Pairing a minibinder with the strands of a SoxY domain

An exposed β-strand offers backbone hydrogen bonds to any partner that can line up beside it, but the partner must also accommodate the side chains around it. On this target, an Ig-like SoxY domain-containing protein from Betaproteobacteria, those include aromatic rings, threonines and arginines. The partner here is a 72-residue minibinder. All structures and outcomes below are computed predictions, untested by experiment.

Target sequence: MYLSALGLLGISSWLVPSLGMAKKPEAMEAIAKIVGSNAIRDGRVKLVIPPLVESGNLVVLKLSIESPMTANDYVKAVHVVSEANPFPNIFTAYFTPRSGRAELTTRVRLADSQRVWAIAQMSDGSFWQGYADTLVTLSACTEMI

Starting binder: QDYDDYPVVIEHTLDNGKIKTYLFSSKQTITFKSVAADGDTVTLELDDGKEFEIESDDDVVEIDLDELIKKQ

Predicted structure:
Amino acid sequence: MYLSALGLLGISSWLVPSLGMAKKPEAMEAIAKIVGSNAIRDGRVKLVIPPLVESGNLVVLKLSIESPMTANDYVKAVHVVSEANPFPNIFTAYFTPRSGRAELTTRVRLADSQRVWAIAQMSDGSFWQGYADTLVTLSACTEMI
Amino acid sequence: QDYDDYPVVIEHTLDNGKIKTYLFSSKQTITFKSVAADGDTVTLELDDGKEFEIESDDDVVEIDLDELIKKQ
Repeated sequence: MYLSALGLLGISSWLVPSLGMAKKPEAMEAIAKIVGSNAIRDGRVKLVIPPLVESGNLVVLKLSIESPMTANDYVKAVHVVSEANPFPNIFTAYFTPRSGRAELTTRVRLADSQRVWAIAQMSDGSFWQGYADTLVTLSACTEMI
Repeated sequence: QDYDDYPVVIEHTLDNGKIKTYLFSSKQTITFKSVAADGDTVTLELDDGKEFEIESDDDVVEIDLDELIKKQ
């Protein structure tokens, strides 16, 4: 047992296809329940996750939504949705104009390499999205071998 | 529910699928620099640098920010 074949076998075997295929439908269903029949627009939502992490147990996530945060124009909710976690809804943050800014830095558990989505509902009823991709390298997945 | 009276509310899904809810209350506008919920522990840092750690095993945790700030 070794990775002397340039580790390419390890990379190709864990990178690819089975992970994304297995988990994506549950995330899409969770997003559909959030937005209902409303359109989702790209923009306003900045989601930042380190693109490469050694462990998925405590991943720093930074979230900001473009909004003046006034009584007539604010972020009502932000839903953070996982493509690979056992439960696709990681967390939801509800804001009011008294939040000052629609910004949050937190730590989340990510079960594997995945795309994470952030879905913002604005006070006017519009929905906006952003995402970030992350690769979990030397986590429990590597040690499961 | 009507969360309009809270500056921020966070619903965090735990590893077992249970949802734990944190209600941050204040009479003032509060800007968080960071907040992290992990199991029964919430850590938060306000934009002015004040830091707090709250531990509760309740499913719904109300955190009075005005009281926390006053204690520091």

The binder's first strand pairs with the target from Ile90 to Thr96, its third strand meets target Thr105, and its loops gather around target Arg98. Each mutant is made from the running best, initially the starting binder, and compared with it.

S34N leaves predicted binding about the same. Binder Ser34, in the third strand, rests against target Thr105. Asparagine keeps that contact and adds a hydrogen bond, while binder Val8 loses touch with target Phe95. The edit is not kept.

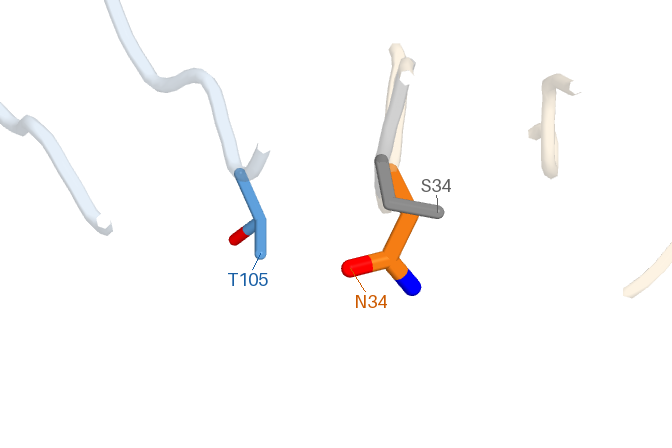
S34N beside target Thr105, with the old side chain in gray, the new one in orange and the target in blue. In every panel, a dashed line is a polar contact in that particular model; the text counts only contacts that most of the models share.

T29W gives a predicted loss and is set aside. The binder's loop threonine lies against target Arg98, and tryptophan reaches target Pro97 as well. The wider contact does not explain the loss, though the ring may be too bulky here.

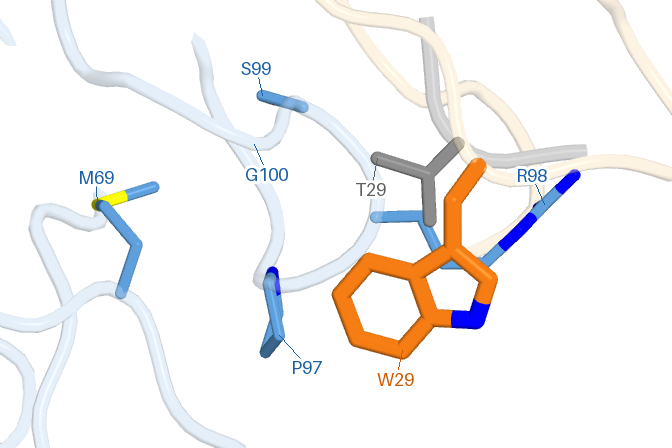
T29W with target Met69, Pro97, Arg98, Ser99 and Gly100.

A36D is predicted to be advantageous and becomes the running best. Alanine in the binder's third strand can only touch target Arg107, whereas aspartate forms a salt bridge with it. The charge pairing probably supplies the gain, which comes despite binder Val8 parting from target Phe95.

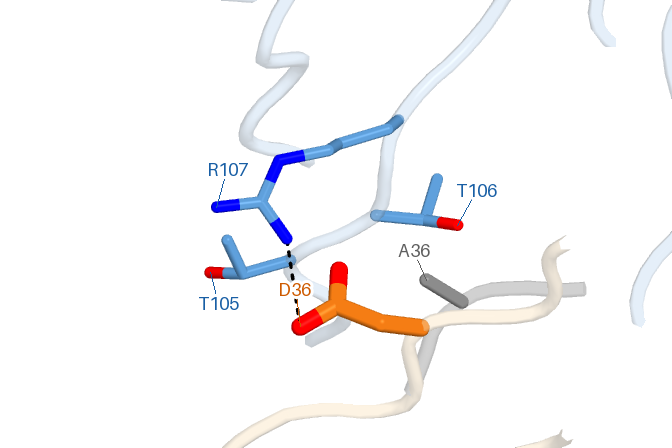
A36D with target Thr105, Thr106 and Arg107.

For D47E, the predicted effect is neutral, and binder Asp47 stays. Either acid forms a salt bridge from this loop to target Arg101, so the pairing seems able to absorb an extra methylene group.

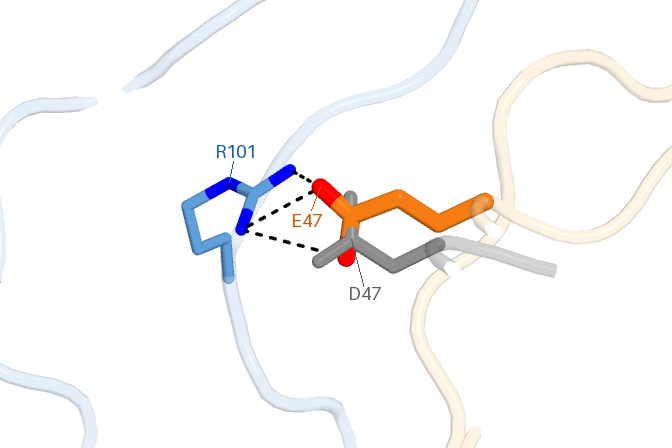
D47E beside target Arg101.

The D15L mutant is expected to be a weaker binder and is dropped. Binder Asp15, in a loop, lies against target Arg109 and forms a salt bridge with it. Leucine touches both that arginine and target Asn85, but nonpolar contact apparently cannot replace the charge.

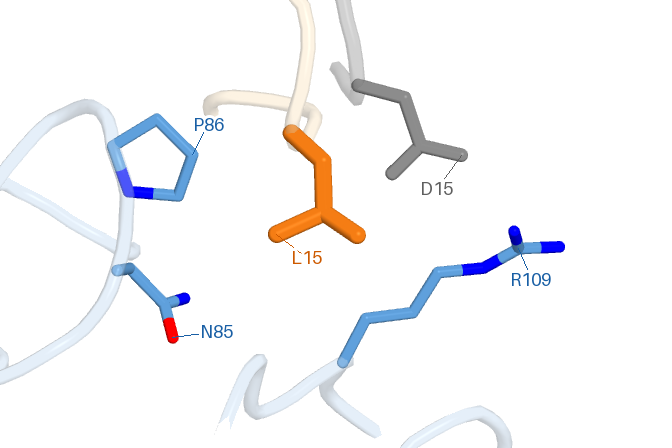
D15L with target Asn85, Pro86 and Arg109.

Y6Q + F32R brings a large predicted loss, and neither edit is kept. Binder Tyr6 only grazes target Thr96 and Arg98, as binder Phe32 does target Glu103, and neither replacement holds a stable contact. Nearby, binder Pro7, Val8 and Thr31 each lose an interaction, although others appear elsewhere. The aromatic rings may support the binder's loops, but the two edits cannot be judged separately.

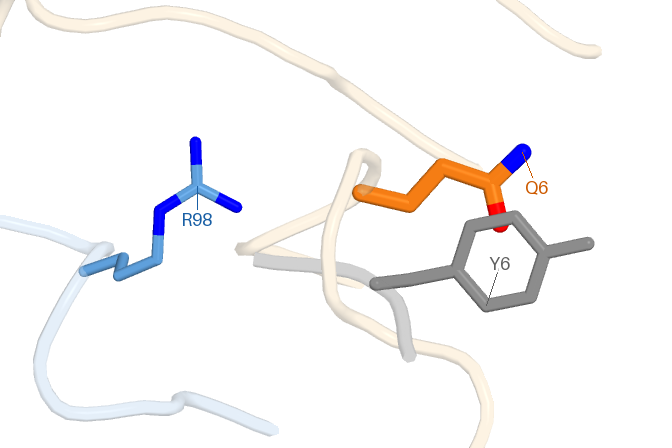
Y6Q beside target Arg98.

V35L is predicted to be tolerated, without a gain, so binder Val35 remains. Both side chains sit against target Leu104, and the third strand keeps its backbone pairing with target Thr105. Surrounding contacts are traded, suggesting that the site can adjust to a slightly larger aliphatic group.

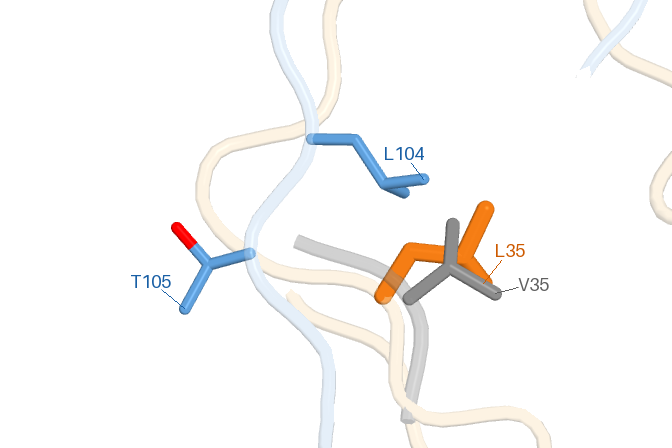
V35L with target Leu104 and Thr105.

The predicted effect of E11R + D36L is negative, and the running best stands. In the binder's first strand, Arg11 preserves the backbone pairing with target Thr92 and the contact with target Tyr94, but lacks glutamate's hydrogen bond to that tyrosine. Binder Leu36 touches target Thr106 and Arg107 without the salt bridge. Either missing polar interaction could account for the loss.

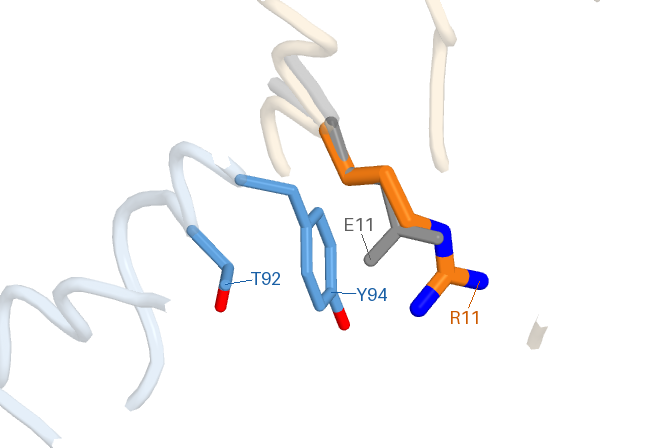
E11R with target Thr92 and Tyr94.

T29D + D36N is predicted to be damaging and is not carried forward. Binder Asp29 makes scant contact with target Arg98, where threonine sat closely, despite its complementary charge. Neutral Asn36 on the binder gives up the salt bridge to target Arg107. This fits a preference for an acid at position 36, although both edits may contribute.

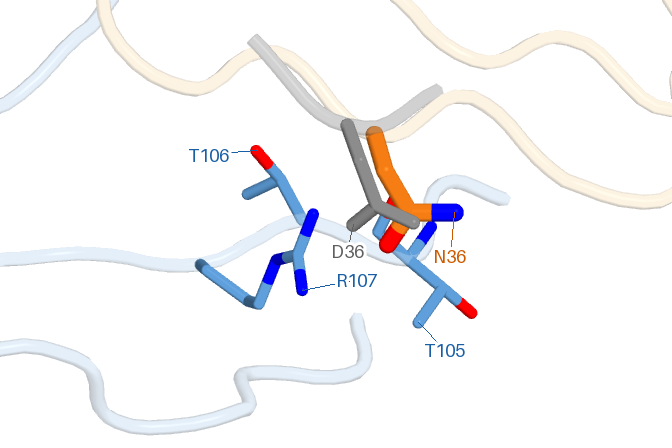
D36N with target Thr105, Thr106 and Arg107.

T29W, now made in the binder carrying Asp36, gives a large predicted loss and is again rejected. Tryptophan once more covers target Pro97 as well as Arg98. Binder Val8 loses contact with target Ser99 and binder His12 gains one with target Phe91, an exchange that does not readily explain so large an effect.

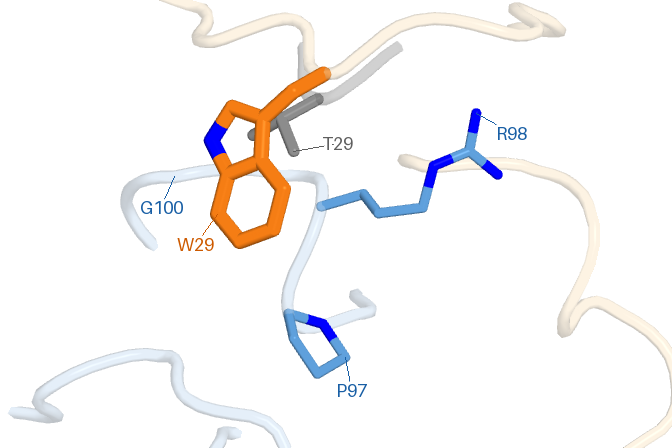
T29W with target Pro97, Arg98 and Gly100.

With D15A, the mutant is expected to be a much weaker binder, so the aspartate stays. Alanine loses the salt bridge and hardly reaches target Arg109. The whole binder shifts, its Tyr3 leaving target Tyr94 and its Ser26 and Thr29 leaving target Arg98, while new contacts form elsewhere. Taken with the leucine mutant, this suggests that the acid helps anchor the binder.

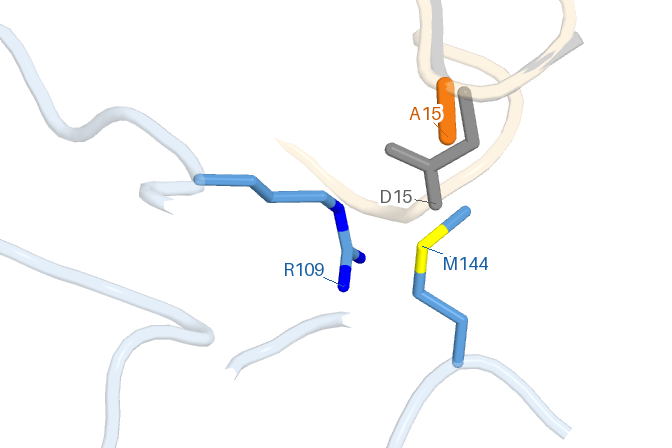
D15A with target Arg109 and Met144.

F32I yields a predicted gain and joins A36D in the running best. The binder's loop phenylalanine only skims target Glu103, and isoleucine is similarly peripheral to target Glu103 and Leu104. The benefit may therefore be indirect. Among several rearranged contacts, target Arg98 gains a salt bridge from binder Asp5 and a hydrogen bond from the backbone of binder Asp4, and binder Val8 returns to target Phe95.

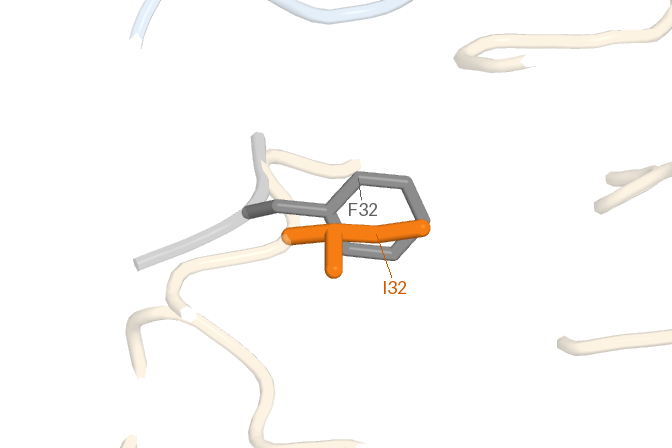
F32I, with no target residue close enough to be drawn.

S26L is predicted to be strongly damaging and is discarded. This binder loop position hydrogen-bonds to target Arg98 through its backbone, and leucine preserves that bond. However, binder Asp4 and Asp5 lose their interactions with the same arginine, and binder Tyr6 loses its backbone hydrogen bond to target Thr96. The larger, nonpolar side chain may disturb the neighboring loop.

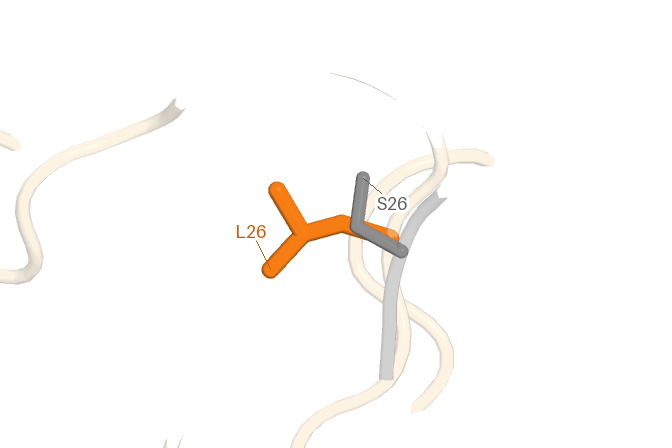
S26L, with no target residue near enough to be shown.

D36E makes no appreciable predicted difference, and binder Asp36 is retained. Glutamate keeps the packing and salt bridge with target Arg107, losing only a hydrogen bond to that residue's backbone. Charge appears to matter more here than side-chain length.

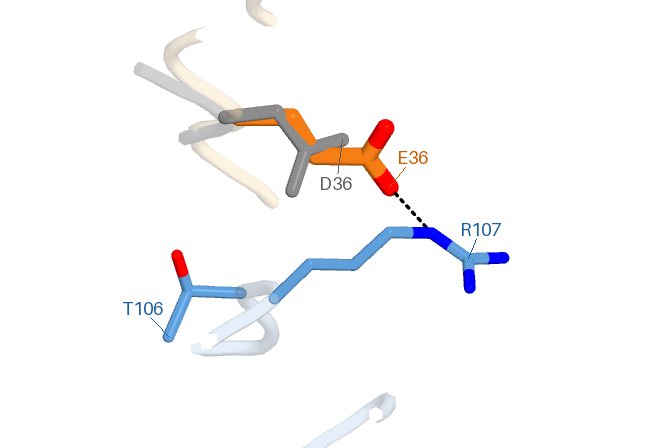
D36E with target Thr106 and Arg107.

K27Y has a strongly negative predicted effect and is not adopted. Binder Lys27, in a loop, merely brushes target Arg98, whereas tyrosine lies against target Ser99 and hydrogen-bonds to the backbone of target Glu103. The binder shifts position, however, and target Arg98 loses its salt bridge with binder Asp5 and its hydrogen bond with binder Ser26. The new contacts seem to come at the expense of the overall fit.

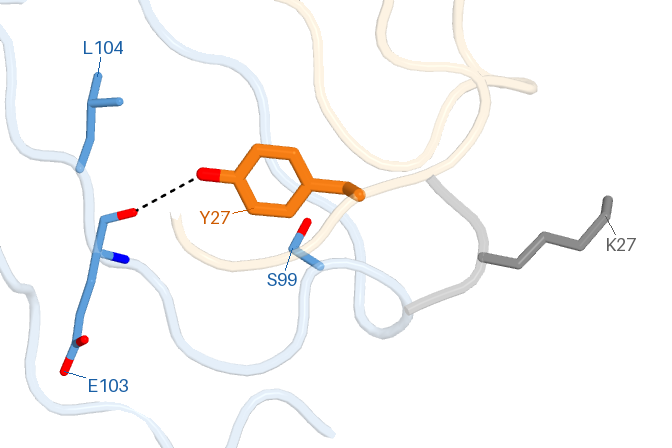
K27Y with target Ser99, Glu103 and Leu104, the old binder laid onto the new pose.

A large predicted loss follows P7F + S26E, leaving the running best unchanged. Binder Pro7, in the first strand, pairs its backbone with that of target Thr96. Phenylalanine still touches target Arg98 and Ser99 and bonds to the latter, but loses this pairing. Binder Glu26 has no lasting target contact, so the backbone bond to Arg98 goes too. Either edit could be responsible.

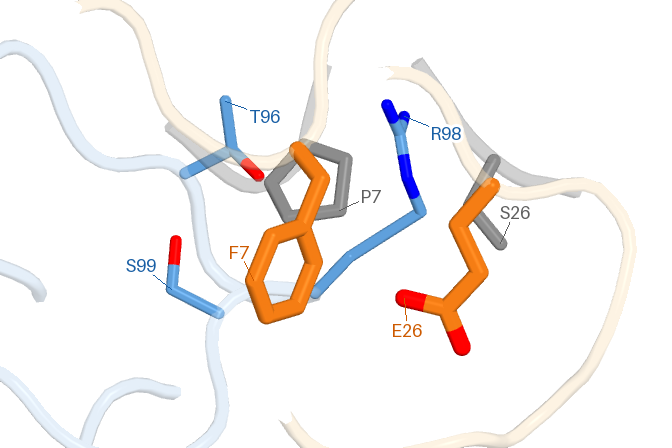
P7F + S26E with target Thr96, Arg98 and Ser99.

T31I is expected to weaken binding and is left out. Binder Thr31, in a loop, rests on target Arg101 and hydrogen-bonds to the backbone of target Ser99. Isoleucine keeps the packing but has no hydroxyl, and the missing bond is the likely cost.

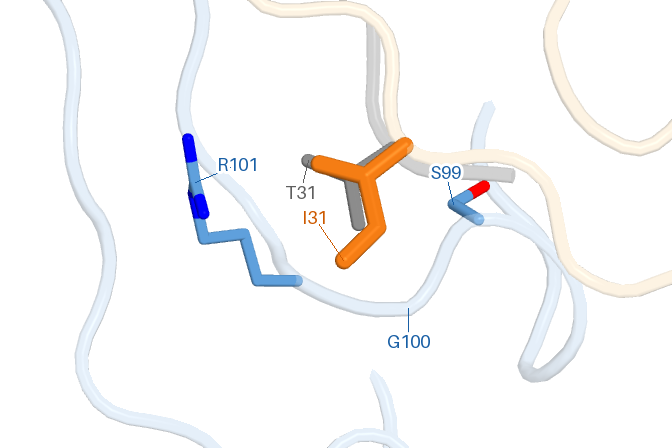
T31I with target Ser99, Gly100 and Arg101.

The predicted effect of P7N + Q28K is positive, and both edits enter the running best. Binder Asn7 keeps the backbone pairing with target Thr96 and adds hydrogen bonds to target Thr96, Ser99 and the backbone of Arg98. In the binder's loop, Lys28 stays at the fringe of that arginine, as glutamine did, while binder Asp5 trades its salt bridge for a backbone hydrogen bond. The new bonds offer a plausible explanation, but no mutant separates the two edits.

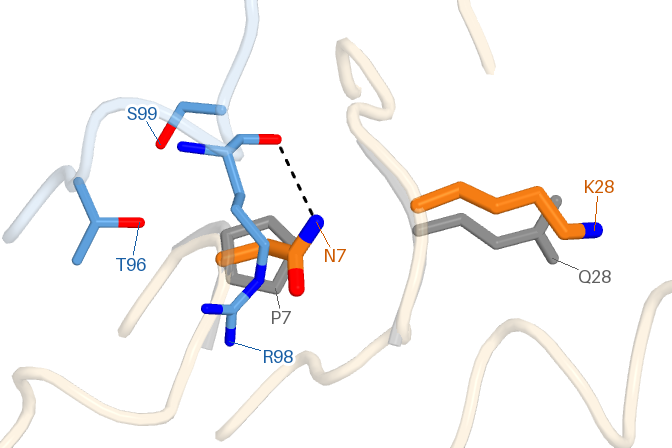
P7N + Q28K with target Thr96, Arg98 and Ser99.

The best design overall carries P7N + Q28K + F32I + A36D. It is expected to be a much stronger binder than the start, and its interface is predicted with confidence.

Final binder: QDYDDYNVVIEHTLDNGKIKTYLFSSKKTITIKSVDADGDTVTLELDDGKEFEIESDDDVVEIDLDELIKKQ

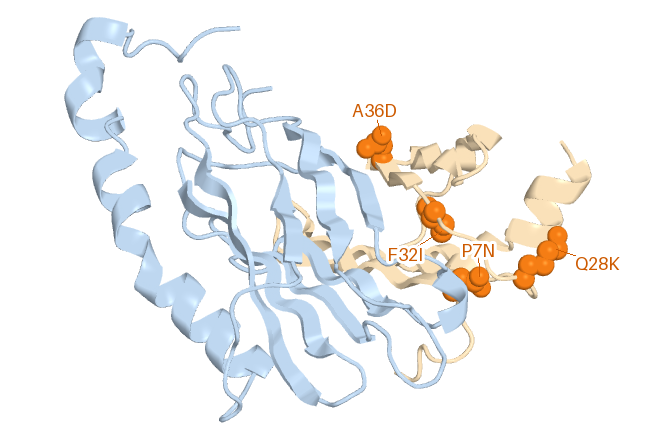
The whole final complex, with the target in pale blue, the binder in pale orange and the side chains that differ from the start as orange spheres.

The predictions favor a binder built on backbone pairing, with its residues 7, 9, 11 and 13 along target Thr96, Tyr94, Thr92 and Ile90, its residue 30 against target Arg98, and its residues 33 and 35 against target Thr105. They also favor acids at binder positions 15 and 36, facing target Arg109 and Arg107, although in the final model Asp36 holds its arginine by packing and a hydrogen bond to the backbone, without the salt bridge. Either acid serves at binder position 36, and also at position 47 opposite target Arg101.

Elsewhere on the binder, the models accept valine or leucine at 35 against target Leu104 and prefer isoleucine to phenylalanine at 32. Around target Arg98 and Ser99 they favor small polar binder residues: Ser26, Thr29, Thr31 and, in the company of Lys28, Asn7. They argue against removing the acids at 15 and 36 and against bulky nonpolar or aromatic side chains at 26, 27 and 29, even when these touch more of the target.